The target is a bacterial anti-sigma factor antagonist.

Target sequence: MNIQVTPLDQDGNIIGLTFEGRLDAASREMAKAELHRQLATPATTLVIDMSGIPFVDSSGLSALVSGLRVAREQGKDIVLVHPNKQAQMIFDLTMMDRVFSIYPSMEVALEHLHAS

Starting nanobody, numbered sequentially along the chain: QVQLVESGGGLVQAGGSLRLSCAASGYTGDLEVSGWYRQAPGKERELVAGINALFDRIYYADSVKGRFTISRDNAKNTVYLQMNSLKPEDTAVYYCAAVPDVSLLKRYWGQGTQVTVSS

The two are predicted to dock like this:
Amino acid sequence: MNIQVTPLDQDGNIIGLTFEGRLDAASREMAKAELHRQLATPATTLVIDMSGIPFVDSSGLSALVSGLRVAREQGKDIVLVHPNKQAQMIFDLTMMDRVFSIYPSMEVALEHLHAS
Amino acid sequence: QVQLVESGGGLVQAGGSLRLSCAASGYTGDLEVSGWYRQAPGKERELVAGINALFDRIYYADSVKGRFTISRDNAKNTVYLQMNSLKPEDTAVYYCAAVPDVSLLKRYWGQGTQVTVSS
């Protein structure tokens, strides 16, 4: 699991996190730690680009859930971009697709975030 | 081992109300995710209303917003759907669904209860 951090606006309020590799038991703690680190910055919204994630299991989902809980406690948010079909099935099964804002692309996600 | 049993369906005139109940058994604890789906003849099953208890989020399909209310009673381990201002388009089999623990990645279904709304 590799995670690239990219500012998505000039003020540092929107931070992009590009995930590469499996989101599972082996990567759960690394993913959780990175989400928590970014939520400790002034950023108000984290955008997770999932296009490089081939597989998500229950351990990987728990990292995303933990991150979102911490975000919401601080009045912040985490949004998801471009999950594959397997990840979408996990979100549908758990109704997490109704809790996370999920977008098909970074462009669509940024459009929604700027329109708010 | 988890069992969901729906009740409260029936025949009702347009503009009427029904209250559906879904009793969960075979699980000790609160349901983390629960909801109601419906399926009309020849159509795909659709999510009507849901509760994600982990995030205190309630979802309604646009077609039922303002008319339907989902709720739960943890002491009875029961999920309710209050359906007001019913329309003929609401005619379907209504299914209770639950994910007791999201970490198990398993959704359970009830047998369904028929709701028929006459004009």
């Amino acid at each position: 699991m590799n995670i690239q951090v990219t500012p998505l606006d000039q003020d540092g309020n929107i931070i992009g996190l590009t995930f590469e590799g499996r989101l599972d038991a082996a990567s759960r703690e690394m993913a959780k730690a990175e989400l928590h680190r970014q939520l400790a910055t002034p950023a108000t919204t984290l955008v997770i680009d999932m296009s490089g994630i081939p597989f998500v299991d229950s351990s990987g989902l728990s990292a995303l859930v933990s991150g979102l809980r911490v975000a919401r406690e601080q009045g912040k948010d985490i949004v998801l971009v471009h999950p594959n079909k397997q990840a979408q099935m996990i979100f549908d099964l758990t109704m997490m697709d109704r809790v996370f804002s999920i977008y098909p692309s970074m462009e669509v996600a940024l459009e929604h975030l700027h329109a708010s | 081992q988890v069992q969901l049993v729906e009740s409260g369906g029936g025949l009702v005139q347009a503009g009427g109300s029904l209250r559906l109940s879904c009793a969960a058994s075979g699980y000790t604890g609160d349901l983390e995710v629960s909801g109601w789906y419906r399926q009309a003849p020849g159509k795909e099953r659709e999510l009507v209303a849901g509760i994600n208890a982990l995030f205190d989020r309630i979802y309604y399909a646009d077609s039922v917003k303002g008319r339907f209310t989902i709720s739960r009673d943890n002491a009875k381990n029961t999920v309710y759907l209050q359906m007001n201002s019913l329309k003929p388009e609401d005619t379907a089999v209504y299914y209770c669904a639950a994910v007791p623990d999201v970490s198990l990645l398993k959704r359970y279904w009830g047998q369904g209860t028929q709701v028929t709304v006459s004009s």

All structures and effects here are computed, from comparisons of predicted interfaces, rather than measured.

The first round makes the replacement R107->I in the binder's CDR3, where the arginine forms a salt bridge with target D92 and rests against L93. Predicted affinity falls sharply. The variant has no reliable pose, so its contacts cannot be read, but isoleucine cannot pair with an aspartate, and that pairing is probably an anchor.

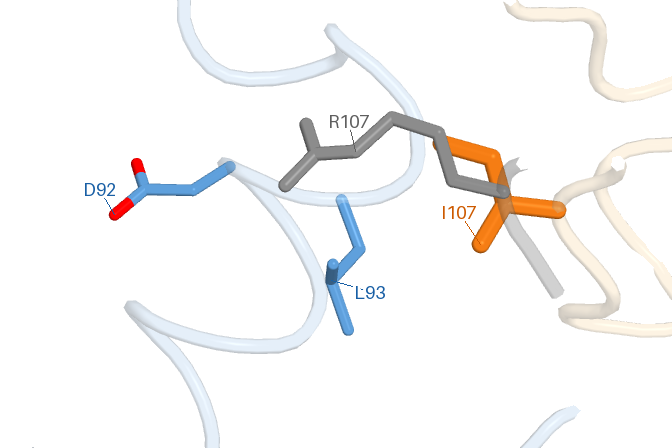
R107->I beside target D92 and L93, with the old side chain gray, the new one orange and target residues blue. Each close-up shows one of several predicted models, with close polar atoms joined by dashes; the text follows the consensus of the predictions, so the two can differ.

Next come A53->S in CDR2 and L104->G in CDR3, neither at a residue in steady contact with the target. The pair makes a better predicted binder and becomes the incumbent. The new residues make no steady contact either, and binder L105 leaves target L93. The contacts do not explain the gain, and neither replacement can be credited alone.

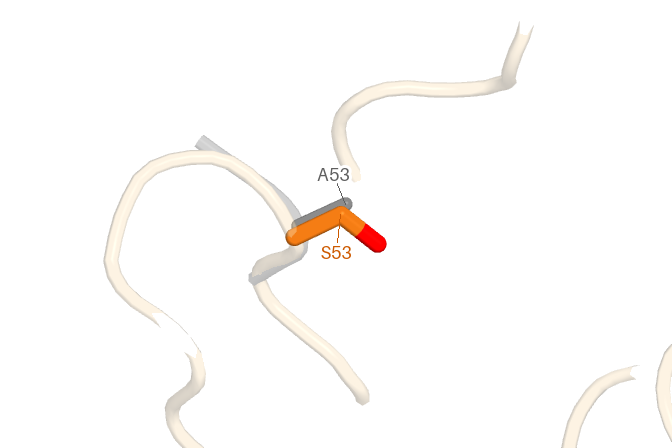
A53->S, with no target residue close enough to draw.

Y59->W enlarges a CDR2 aromatic that lies against target R98. Predicted affinity is essentially unchanged, and the incumbent stays. Tryptophan also lies against R98, so either ring seems to serve. Elsewhere, binder V33 loses target T94, and binder R57 moves away from the like charge of target R72.

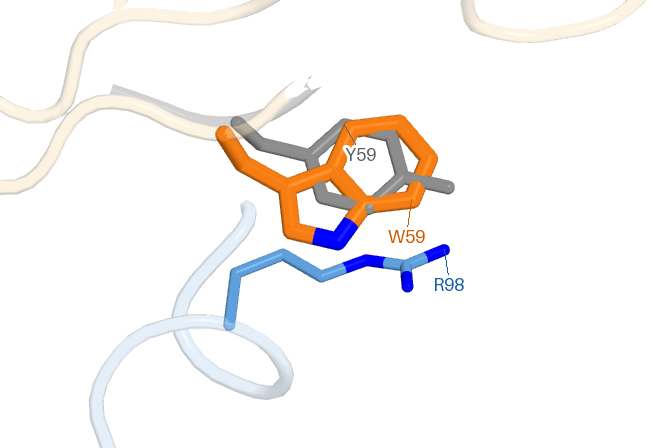
Y59->W with target R98.

D30->G removes a CDR1 carboxylate that has no steady partner on the target. This is expected to enhance affinity, and it joins the incumbent. Glycine makes no steady contact, but binder N52 gains a hydrogen bond to the target's T94 backbone and binder F55 settles onto L61 and S62. In exchange, N52 gives up target V99, F55 gives up L68, and binder V33 leaves T94. A more flexible CDR1 may let CDR2 seat differently.

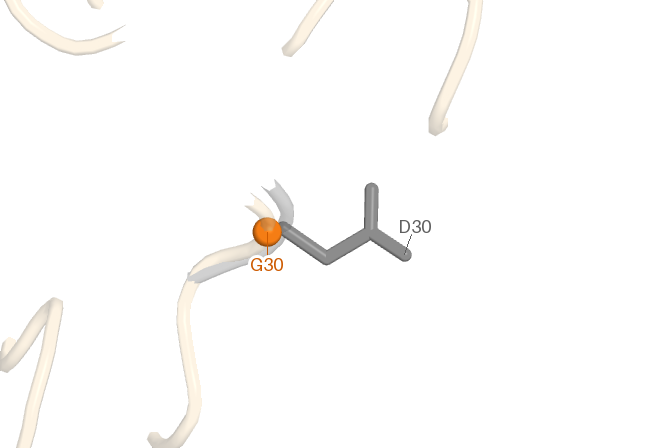
D30->G, with the old binder laid onto the new pose and no target residue close enough to draw.

G35->D adds a charge at the end of CDR1, where the glycine has no steady target contact. The result is a much poorer predicted binder. Aspartate finds no steady partner. Although binder E32, L54 and V99 gain contacts, binder V33, L47 and F55 lose theirs with target M95, R98 and S62, respectively. An unpaired carboxylate probably fits badly so near the hydrophobic M95.

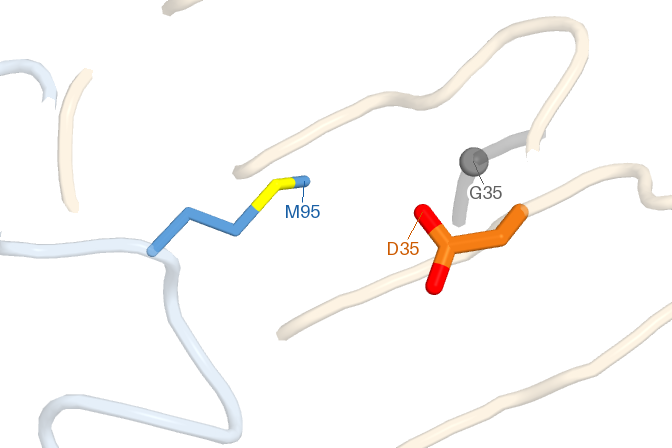
G35->D with target M95.

The next round combines F55->Y in CDR2 with V99->I in CDR3. The phenylalanine sits against target L61, S62, V65 and M96, while the binder's valine only grazes L93. Predicted affinity holds about level, so neither is kept. Tyrosine retains the ring's contacts, adds T94 and hydrogen-bonds to the S58 backbone, and isoleucine meets L93 more fully. More contacts evidently need not mean a better prediction.

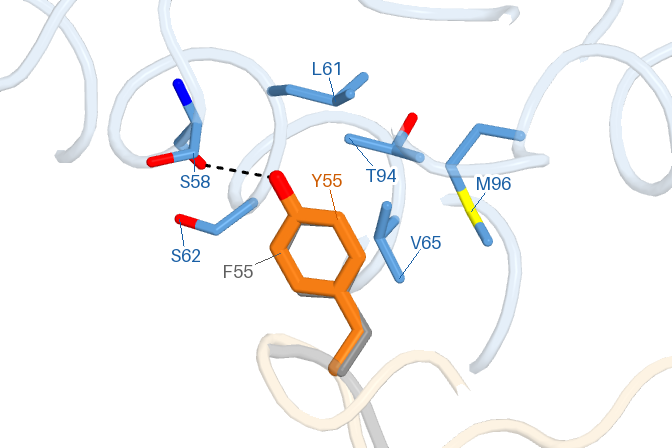
F55->Y with target S58, L61, S62, V65, T94 and M96.

K106->G removes a CDR3 side chain that just brushes target L93. Predicted affinity drops steeply. Glycine has no steady contact and the pose shifts, with binder L47 and Y59 losing interactions with target R98, and binder R57 leaving M96. The lysine may matter mainly for loop shape, which a flexible glycine would hold less well.

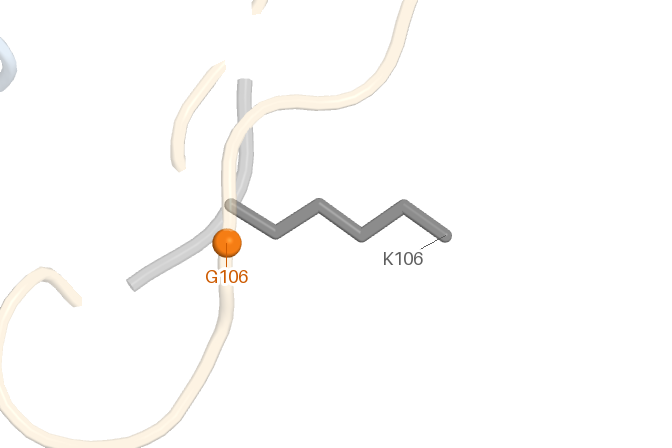
K106->G, with no target residue close enough to draw.

Y59->L revisits the CDR2 tyrosine, which in the incumbent both lies against target R98 and hydrogen-bonds to it. There is no appreciable change in predicted affinity, and tyrosine stays. Leucine contacts target M95 and V99 instead. Taken with the tryptophan, this suggests that several bulky side chains will do and that the hydrogen bond is dispensable.

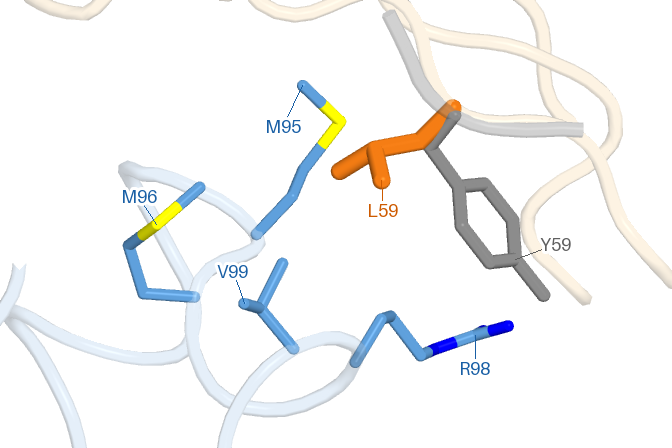
Y59->L with target M95, M96, R98 and V99.

L54->D puts a charge on a CDR2 position that only skims target S58. The replacement is expected to reduce affinity and is dropped. Aspartate skims S58 just as lightly, and binder L105 gains target I90. The contacts offer little explanation, though partly shielding a carboxylate from water could be costly.

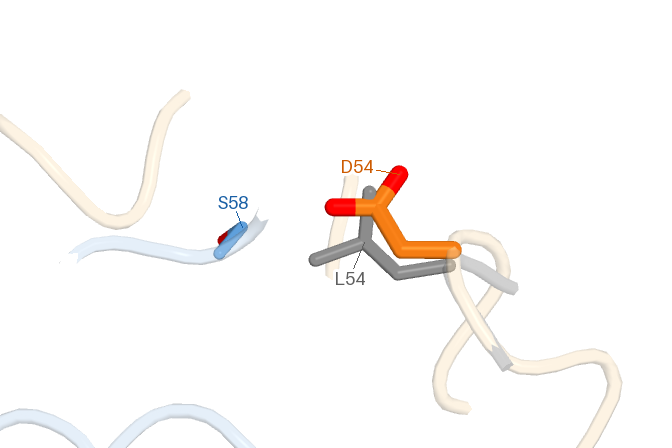
L54->D with target S58.

G50->L adds bulk in CDR2, where the glycine makes marginal contact with target M95. This variant is a poorer predicted binder. Leucine reaches target R98, but the pose shifts. Binder Y37 takes over M95 from L47, N52 trades its T94 hydrogen bond for contact with target V99, and F55 slides from L61 to L68. The glycine likely leaves room that the incumbent's pose needs.

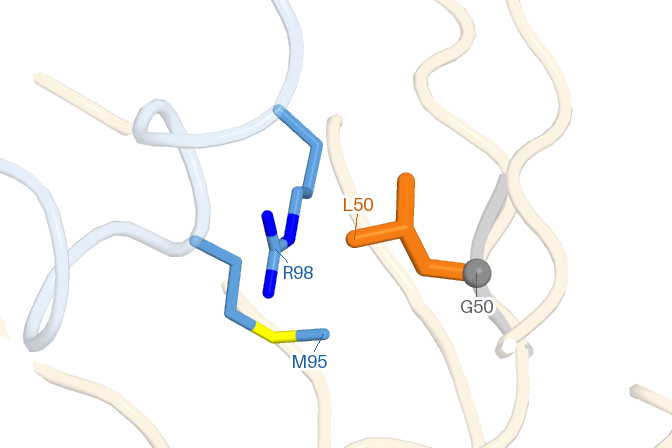
G50->L with target M95 and R98, the old binder laid onto the new pose.

V102->S swaps a CDR3 valine resting on target T94 for a small polar residue. Predicted affinity falls a long way. Serine holds no steady contact, suggesting that the valine's nonpolar fit against the threonine is important despite its small size.

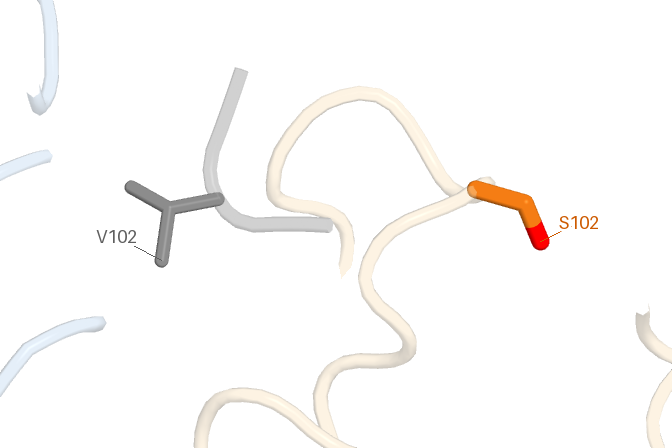
V102->S, with the old binder laid onto the new pose and no target residue close enough to draw.

R57->L replaces a CDR2 arginine that lies across target M96 and V99. Predicted affinity rises, and this design becomes the incumbent. Leucine keeps M96, and the backbone of binder F55 gains a hydrogen bond to target R69, while binder Y59 loses its bond to R98. Leucine plausibly supplies the nonpolar contact without bringing a positive charge near the target's R69 and R72.

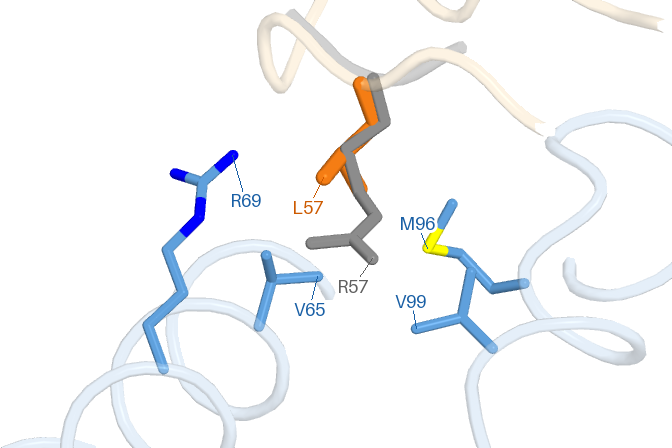
R57->L with target V65, R69, M96 and V99.

I51->P and F55->W then change CDR2 together. The isoleucine lightly touches target M95, while the phenylalanine contacts L61, S62, V65 and M96 and bonds through its backbone to R69. The pair is expected to reduce affinity and is set aside. Proline meets M95 and M96, and tryptophan adds S58 and T94 but loses S62. Despite some gains elsewhere, binder N52 loses its T94 hydrogen bond, and both N52 and L57 leave target M96. Either the constrained proline or the larger ring could be unseating the loop.

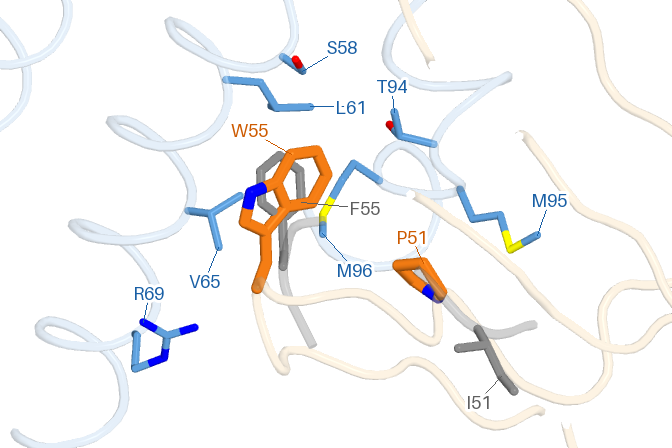
F55->W and I51->P with target S58, L61, V65, R69, T94, M95 and M96.

N52->L changes the CDR2 asparagine that hydrogen-bonds to the target's T94 backbone and touches M96. It makes a far poorer predicted binder. Leucine contacts M95 and M96 but cannot form that bond, and binder L57 loses M96. New contacts from binder L54, F55 and D56 apparently do not compensate.

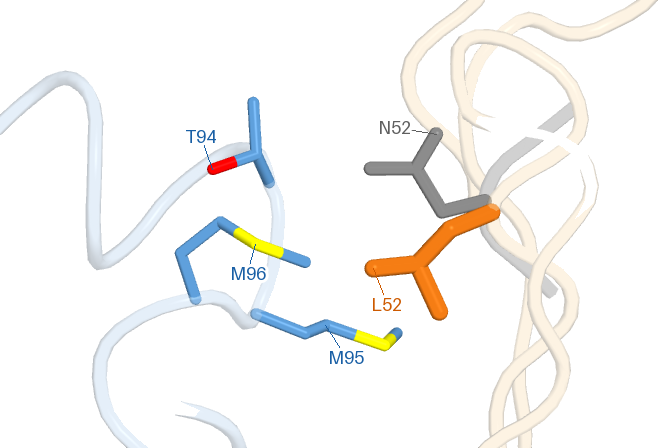
N52->L with target T94, M95 and M96.

V33->A trims a CDR1 valine that sits against target M95. Predicted affinity falls. Alanine only grazes target L93, T94 and M95, and although binder V102 and L105 gain target I90, a lone methyl group seems too small to fill the space.

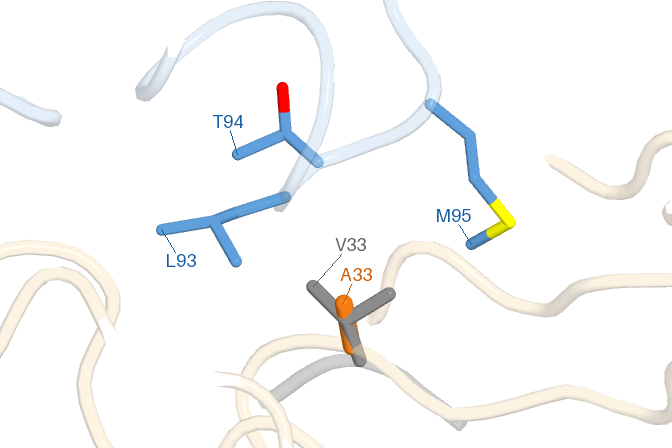
V33->A with target L93, T94 and M95.

N52->Q lengthens by one carbon the amide that bonds to target T94 and touches M96. This is expected to reduce affinity greatly. Glutamine contacts only M95 and makes no bond to T94. Binder V33 loses M95, while binder L54, Y59 and V102 gain interactions. With leucine also losing the bond, the site seems to need both an amide and asparagine's exact reach.

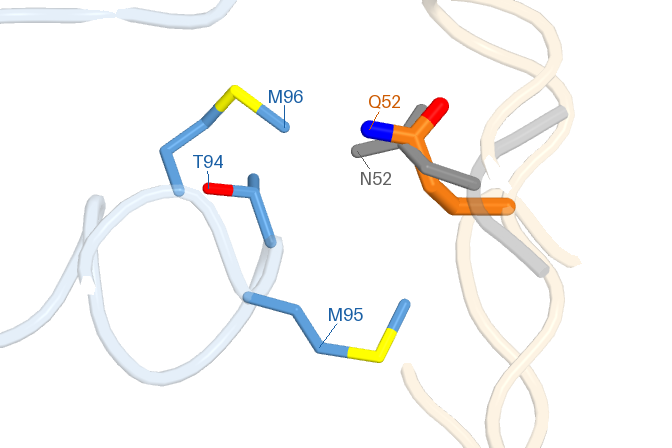
N52->Q with target T94, M95 and M96.

The best design carries D30->G, A53->S, R57->L and L104->G. It has a confidently modelled interface and is a much better predicted binder than the start.

Final sequence: QVQLVESGGGLVQAGGSLRLSCAASGYTGGLEVSGWYRQAPGKERELVAGINSLFDLIYYADSVKGRFTISRDNAKNTVYLQMNSLKPEDTAVYYCAAVPDVSGLKRYWGQGTQVTVSS

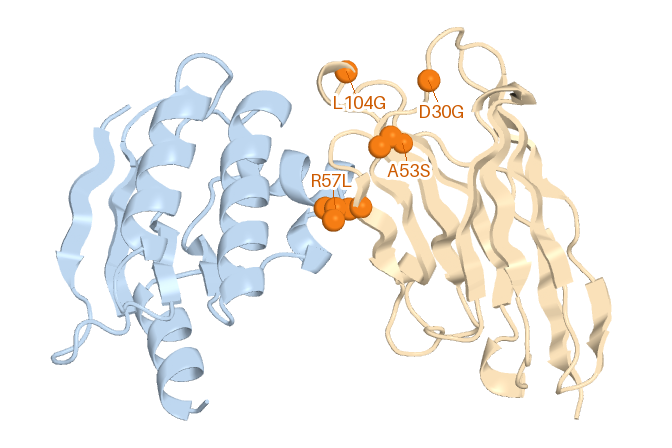
The final complex, with the target pale blue, the binder pale orange and side chains that differ from the start as orange spheres.

The predictions favor a binder that covers the target's nonpolar surface around L93 to M96 and secures it with two polar anchors: R107 paired with target D92, and N52 bonded to the T94 backbone. Around these, they favor valines at binder positions 33 and 102 against target M95 and T94, leucine at 57 on M96, and phenylalanine or perhaps tyrosine at 55 against the helix bearing L61, S62 and V65. Binder L47 lies on target M95 and R98, and binder V99 and L105 on target L93 and M89, while position 59 accepts varied bulky side chains.

Glycine is favored at binder position 30, and at 35 and 50 it appears to preserve needed room. The predictions argue against aspartate at 35 or 54, glycine at 106, shrinking the valines at 33 and 102, and giving up either polar anchor, even when new contacts appear elsewhere.